# Side-chain swaps in a minibinder against a Haladaptatus DUF7344 protein

The target was a DUF7344 domain-containing protein from Haladaptatus.

Target sequence: MVQSESIRLDAVFNILSDGERRRVMNHLTNASDGTATLEELATLGNDSAGSEVRLRHIHLPRLDAAKLIEYDARTETIRYHDSPLLENILDCCLESDPAL

Starting binder: MSKKKKKKKLLKKIKKELKSNGIKNPGAAIKLISVILKEALKEGVSKSSYRAFLKSFFKSNGNDNEEVLEKVLEAIDEFLEEIEEEEE

A model of the two together, with the target as the first chain:
């Protein structure tokens, strides 16, 4: 039984404790092929240049360490690694905030 | 009292607290908390992790009432601690 070893609940809460990371994961989980470019993720908010810096140095490394994504620096492409646990919690965040 | 019944009692208490303090969409917030509790009962979870998450979530939704949030967090803390003791 390896599913419980994919990602722990503590890690999911830590990842989703940042609004920018919630926005990134929402985009990736809704992408038809589970992929996005760094540019696409950086333009989700109002501050594209600041977002890119935070993505490169903070968010992508944390998401990669949690094994939620794989980052290919040559193509600047992010691939989401499915996590039903993360998706369940994230979906409830969207339902609990109808203003989003 | 069964874990399921205790969980229902907690959620009822939290929903009342949210409503009496004018929190937007308390039913949806209770659904999120219910899922968090369901997953926390399946595996261990640190107090700091779910507290950080819920604080961020409430703030993002414009719910900046720290007193209500702390009451909700304390109720969750007590519930999870009580359930862990019963399993020992």
């Amino acid at each position: 039984m390896v599913q419980s070893e994919s990602i722990r609940l503590d890690a999911v809460f830590n990842i989703l404790s940042d609004g920018e990371r919630r926005r990134v994961m929402n985009h990736l989980t809704n992408a038809s092929d589970g992929t996005a470019t760094l540019e696409e993720l950086a333009t989700l908010g109002n501050d594209s240049a600041g977002s890119e810096v935070r993505l490169r140095h903070i968010h992508l490394p944390r998401l990669d360490a949690a094994k939620l994504i794989e980052y290919d620096a040559r193509t600047e492409t992010i691939r989401y690694h499915d996590s039903p646990l993360l998706e369940n919690i994230l979906d409830c965040c969207l339902e609990s905030d109808p203003a989003l | 009292m069964s874990k399921k019944k205790k969980k229902k009692k907690l959620l009822k208490k939290i929903k009342k607290e949210l409503k009496s303090n004018g929190i937007k969409n308390p039913g949806a917030a209770i659904k999120l908390i219910s899922v968090i509790l369901k997953e926390a009962l399946k595996e261990g979870v640190s107090k700091s992790s779910y507290r950080a998450f819920l604080k961020s979530f409430f703030k993002s939704n414009g719910n900046d009432n720290e007193e209500v949030l702390e009451k909700v967090l304390e109720a969750i803390d007590e519930f999870l601690e009580e359930i862990e003791e019963e399993e020992e």

Nothing was tested at the bench, so all structures and effects on binding are a model's predictions.

## Design 1: A28S + K31L

In the second helix of the starting binder, the first parent, A28 lay against the target's S96 and hydrogen-bonded to it through the backbone, while K31 formed a salt bridge with the target's E95. With both swapped, predicted affinity was far lower, and no reliable complex emerged. Leucine cannot pair with a carboxylate, so losing the bridge may have mattered, although the serine could share the blame.

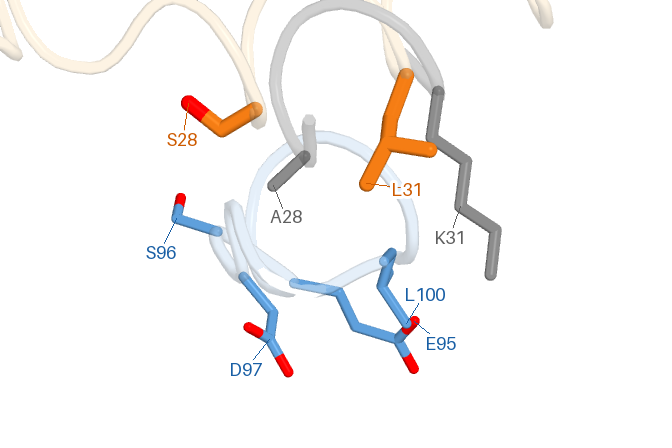
A28S + K31L near target E95, S96 and D97, with old side chains gray, new ones orange and target residues blue. Dashes in these pictures mark polar contacts in a single prediction; the description keeps to bonds found in a majority of the models.

## Design 2: V35S + E43I

The binder's V35, in helix 2, rested on target C92, and E43, in the following loop, on target L9. The modelled interaction became much weaker, leaving the binder without a dependable placement. Serine offers little nonpolar surface to cover a cysteine, and the branched isoleucine may have fitted the loop poorly.

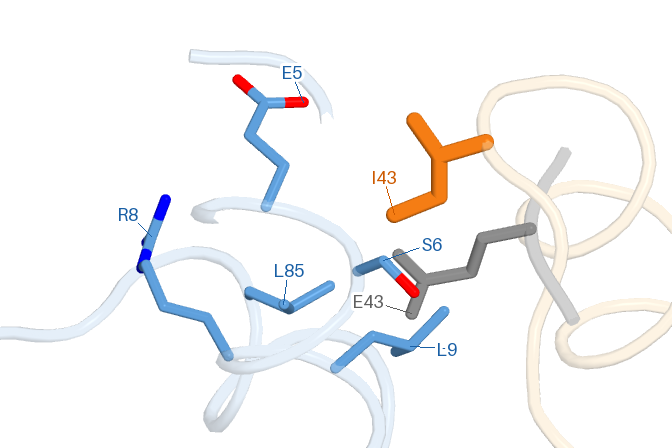
E43I beside target R8, L9 and L85.

## Design 3: K31G + L32R + F53I

Binder K31 paired with target E95, and L32 touched target C92. From helix 3, F53 reached the target's F13, L16, I89 and C93. The combination was predicted to be very harmful, and its pose was uncertain. Each swap carried a risk: glycine destabilizes helices, arginine brought charge to a nonpolar contact, and isoleucine branches close to the backbone.

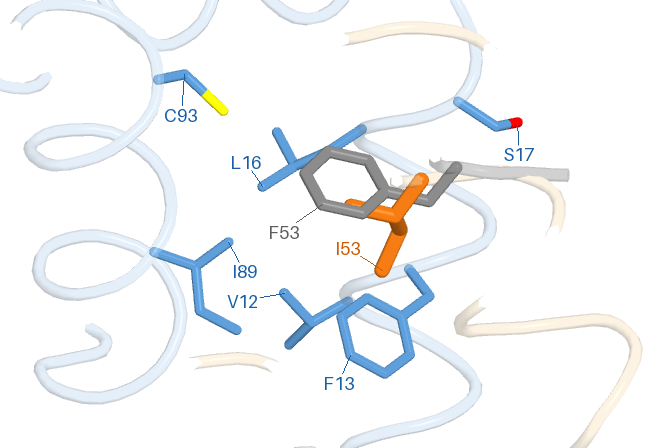
F53I, overlaid on the parent's pose, among target F13, L16, I89 and C93.

## Design 4: K31F + E43A

These swaps replaced the binder's partners for target E95 and L9, respectively. Predicted affinity fell steeply, and the model could not settle on a complex. Phenylalanine could not keep the salt bridge and alanine had little reach toward L9, but their effects could not be separated.

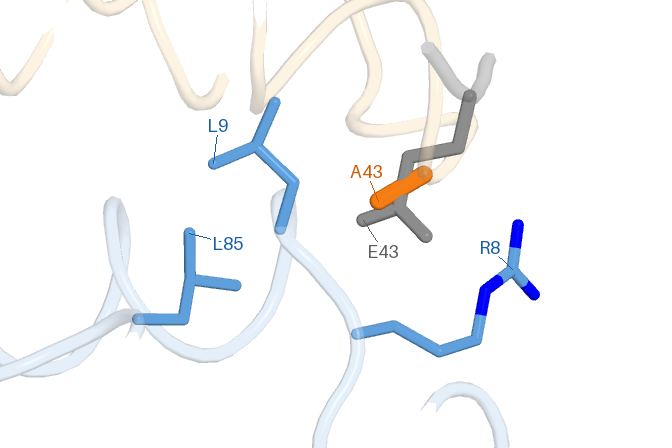
E43A, overlaid on the parent's pose, near target R8, L9 and L85.

## Design 5: I14L + E43N + V45A

Binder I14, in helix 1, had no lasting contact with the target. In the loop, E43 touched target L9, and V45 touched both L9 and F13. The modelled interaction got weaker. The new loop residues kept the same partners and L14 stayed out of the interface, so the contacts did not explain the decline.

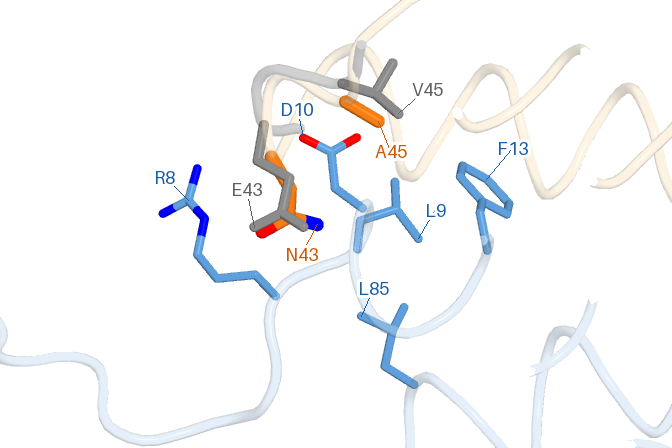
V45A and E43N beside target L9, D10 and F13.

## Design 6: V35A + E39D + S49G

Along binder helix 2, V35 met target C92 and E39 lay across target L9 and L85. In helix 3, S49 hydrogen-bonded to target D10 and touched F13. Shortening all three was predicted to be strongly harmful, and no trustworthy pose remained. The design probably lost both nonpolar coverage and a polar anchor, since glycine has no hydroxyl to offer D10.

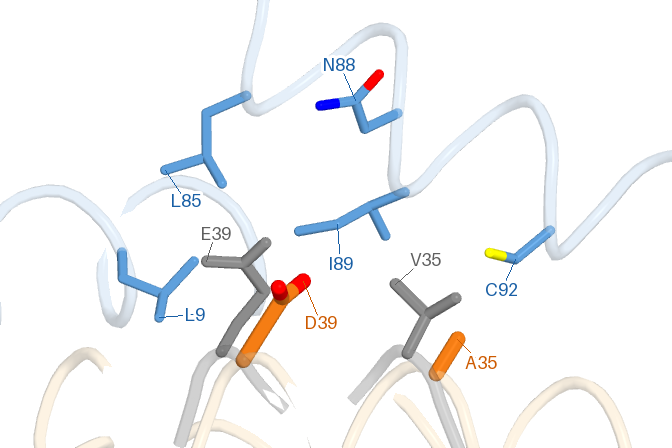
E39D and V35A near target L9, L85, I89 and C92.

## Design 7: I36E + V45A + F53L

The binder's I36, V45 and F53 all converged on target F13, with V45 also touching L9 and F53 reaching L16, I89 and C93. Predicted affinity was much lower, with no convincing bound arrangement. I36E was the likeliest culprit, because burying a carboxylate against an aromatic ring costs hydration, though it was not tested alone.

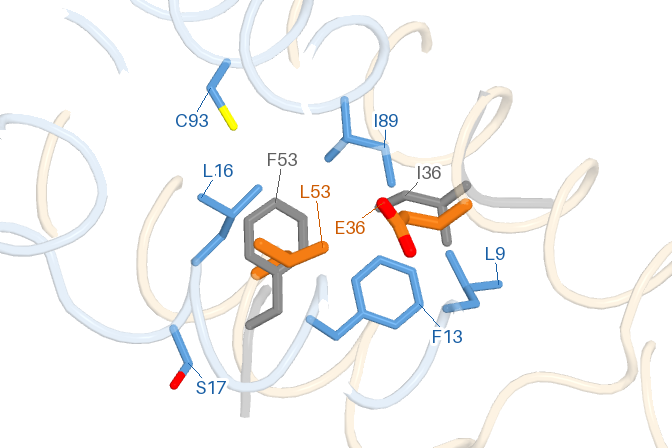
F53L and I36E, overlaid on the parent's pose, around target F13, L16 and I89.

## Design 8: K31M + F53Y

Binder K31 supplied the bridge to target E95, and F53 occupied the nonpolar patch around target F13 and I89. The modelled interaction weakened sharply, and the binder's position became unreliable. Methionine lacks lysine's charge, and tyrosine's hydroxyl may have been hard to accommodate. Every design lacking K31 had fared badly, but always with other swaps present.

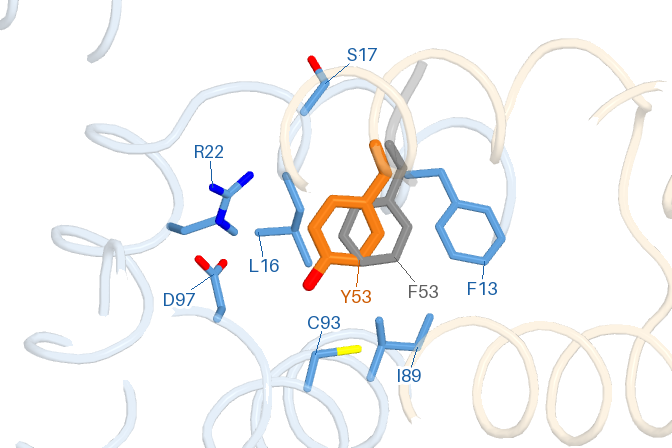
F53Y among target F13, L16, I89 and C93.

## Design 9: E39Y + Y50E

The binder's E39 lay on target L9 and L85, and Y50, in helix 3, on target F13. Exchanging their residue types was predicted to be very harmful. Yet Y39 kept its partners and added a hydrogen bond to target N88, while E50 still touched F13. Binder V45 and N61 also picked up target D10 and S96, respectively. Extra contacts did not account for the result; an acid replacing a ring beside F13 may have outweighed them.

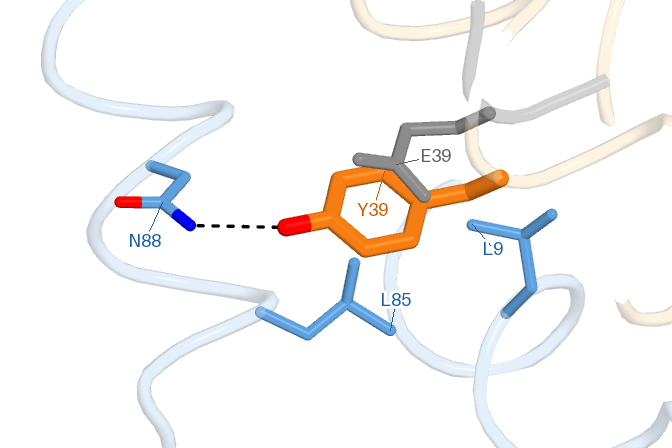
E39Y beside target L9, L85 and N88.

## Design 10: V45R + F57N + S60R

Binder V45 touched target L9 and F13. Late in helix 3, F57 covered target C93 and S96, and S60 hydrogen-bonded to target R22. Predicted affinity dropped a long way, and no credible pose was found. R60 would have faced another positive charge, while the other swaps made nonpolar contacts polar.

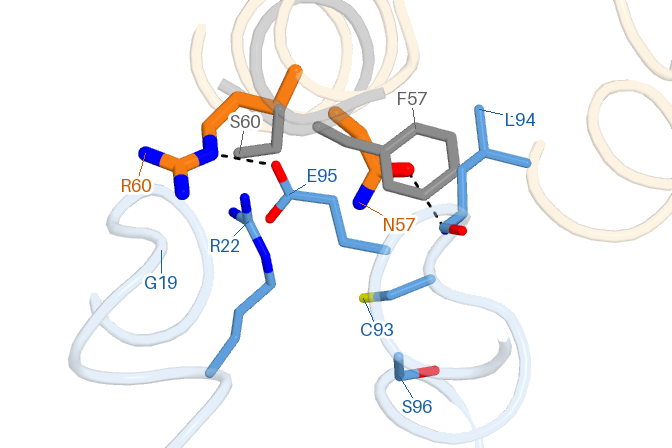
S60R and F57N near target R22, C93 and S96.

## Design 11: E43Y + S56F + F57W

The binder's E43 touched target L9, and F57 touched target C93 and S96. S56, in helix 3, hydrogen-bonded to target R22 and the backbone of S17. The swaps were predicted to be roughly harmless, and the parent was retained.

The binder shifted, with Y43 only grazing target R8, F56 resting on S17 and R22, and W57 on C93. Binder L32 and V35 gained contact with target I89, and V35 with N88. Contacts from binder A28 to S96 and S49 to F13 disappeared, as did the hydrogen bond from S60 to R22. New packing apparently balanced the losses.

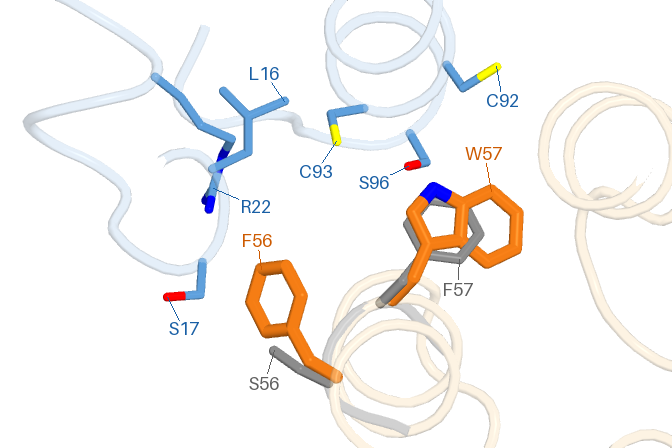
S56F and F57W near target S17, R22 and C93, with the parent overlaid on this design's pose.

## Design 12: F57W + S60D

Binder F57 sat against target C93 and S96, and S60 hydrogen-bonded to target R22. The modelled interaction got stronger, and this design became the parent.

W57 stayed on C93 and hydrogen-bonded to its backbone, which an indole NH can do and a phenyl ring cannot. D60 formed a salt bridge with R22, and binder V35 gained target I89. Both swaps plausibly helped, and the charge pairing fitted the poor showing of the design carrying S60R.

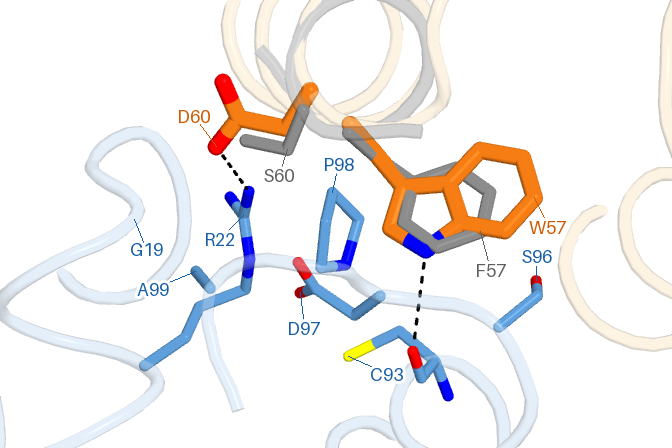
F57W and S60D beside target R22, C93 and S96.

## Design 13: E39L + N61E

In the new parent, E39 rested on target L9 and L85, and N61, in helix 3, hydrogen-bonded to target S96. Predicted affinity was far lower after the swaps. L39 added target I89, but E61 had no persistent partner. Binder V35 lost I89, and E43 lost both its packing on L9 and a hydrogen bond to that residue's backbone. Leucine may have disturbed its neighbors, or E61 may have been repelled by the target's acidic tail.

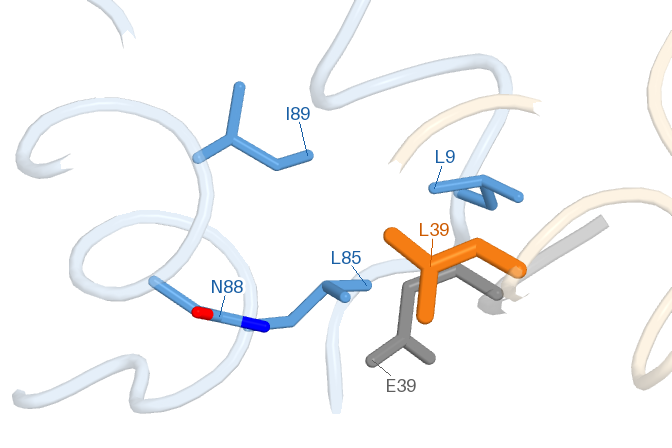
E39L among target L9, L85 and I89.

## Design 14: V45N + Y50F

Binder V45 touched target L9 and F13, and Y50 also leaned on F13. This pair greatly weakened the modelled interaction. F50 held its contact, but N45 came away from the target, and the hydrogen bonds from binder S46 and S49 to target D10 vanished. A polar residue at 45 probably unseated the loop, although the missing tyrosine hydroxyl could have contributed.

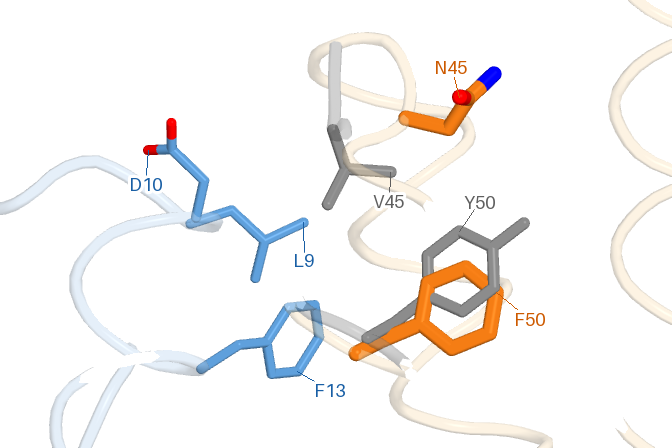
V45N and Y50F near target L9, D10 and F13.

## Design 15: V35K + S49T + F53L

The parent's V35 touched target I89 and C92, and its S49 hydrogen-bonded to target D10 beside F13. F53 contacted target F13, L16, S17, I89 and C93. Predicted affinity was higher, and all three swaps were carried forward into a new parent.

K35 kept valine's partners and reached target N88, probably using its long hydrocarbon stem. T49 preserved the D10 hydrogen bond while bringing an extra methyl group. L53 kept F13, L16 and S17 but released I89 and C93, and binder N25 gained target D97. No single swap could be credited. F53L had also appeared in design 7, which suggested that the trouble there came from I36E or from the combination.

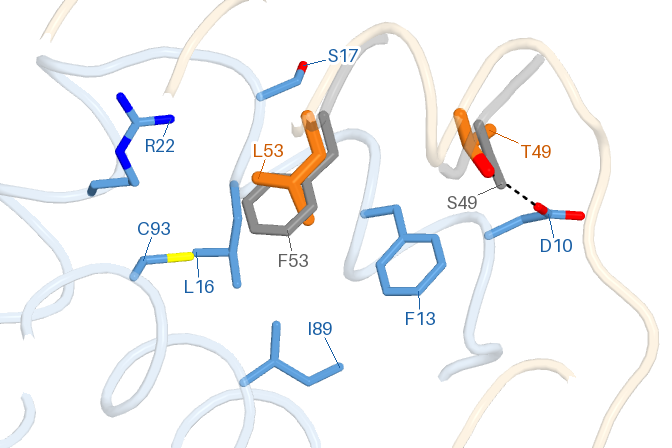
F53L and S49T near target D10, F13, L16 and S17.

## Design 16: N25H + E39L + E66D

Binder N25, in a loop, touched target D97, and E39 lay on target L9 and L85. E66, in helix 4, had no regular target partner. Together the swaps were predicted to be very harmful.

H25 merely brushed D97, D66 remained uninvolved, and L39 traded target L85 for F13 and I89. Binder K35 lost N88 and I89, while E43 lost its hydrogen bond to L9 and approached the like-charged target E5. A backbone hydrogen bond from binder L53 to S17 and a salt bridge from D60 to target R23 did not compensate. As in design 13, leucine at 39 seemed to displace its neighbors.

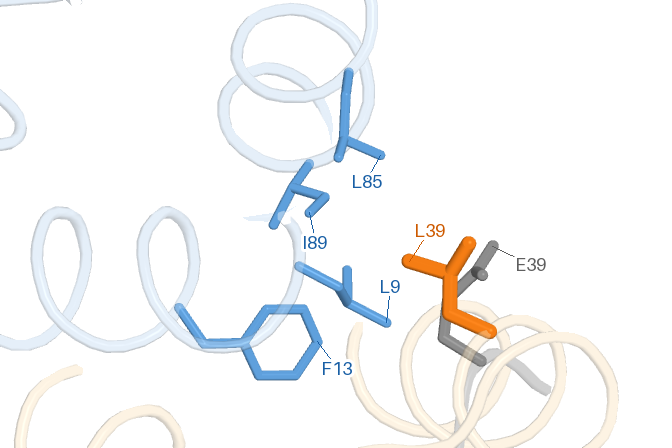
E39L among target L9, F13, L85 and I89.

## Design 17: N25H + V45A

The parent's N25 touched target D97, and its V45 contacted target L9, D10 and F13. Predicted affinity was about unchanged, so the parent stayed. H25 hardly reached D97, A45 kept only F13, and binder E43 lost its hydrogen bond to L9. Both swaps appeared tolerable here, which pointed toward E39L as the main liability in design 16.

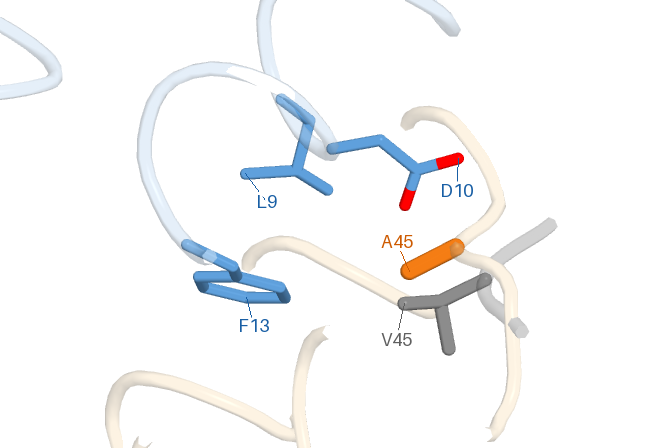
V45A beside target L9, D10 and F13.

## The resulting binder

Design 15 was the best overall, carrying V35K + S49T + F53L + F57W + S60D. Its predicted affinity was far higher than that of the start, and its interface was modelled with confidence.

Final binder: MSKKKKKKKLLKKIKKELKSNGIKNPGAAIKLISKILKEALKEGVSKSTYRALLKSWFKDNGNDNEEVLEKVLEAIDEFLEEIEEEEE

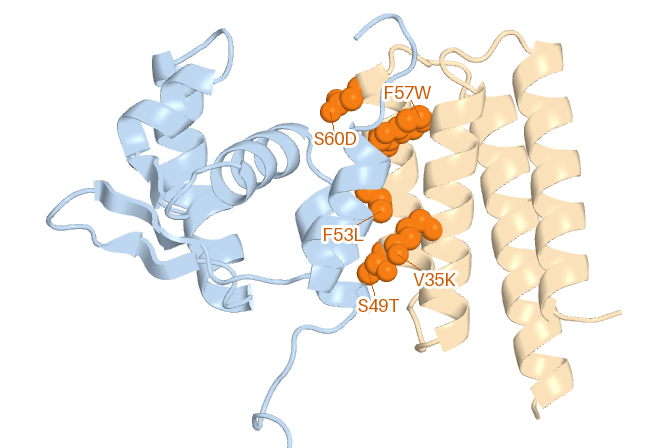
The whole final complex, with the target pale blue, the binder pale orange and the side chains that differ from the start as orange spheres.

## What the predictions favored

The interface centered on the target's nonpolar surface at L9, F13, L16, I89 and C92, covered by binder L32, K35, I36, V45, Y50 and L53. The predictions favored hydrocarbon at these contacts, including lysine's stem at 35 and a small nonpolar side chain at 45.

Around that center, they favored matched polar groups: binder S46 and T49 for target D10, S56 for S17 and R22, an acid at 60 for R22, tryptophan at 57 for C93 and its backbone, and K31 for E95. Glutamate at 39 was worth keeping, since every design that replaced it had much lower predicted affinity.

The choices to avoid were acids facing target F13, a positive charge facing R22, and, on the binder, polar residues at 45, very small ones at 35 and leucine at 39. Because swaps always came in groups, each of these preferences remained an inference.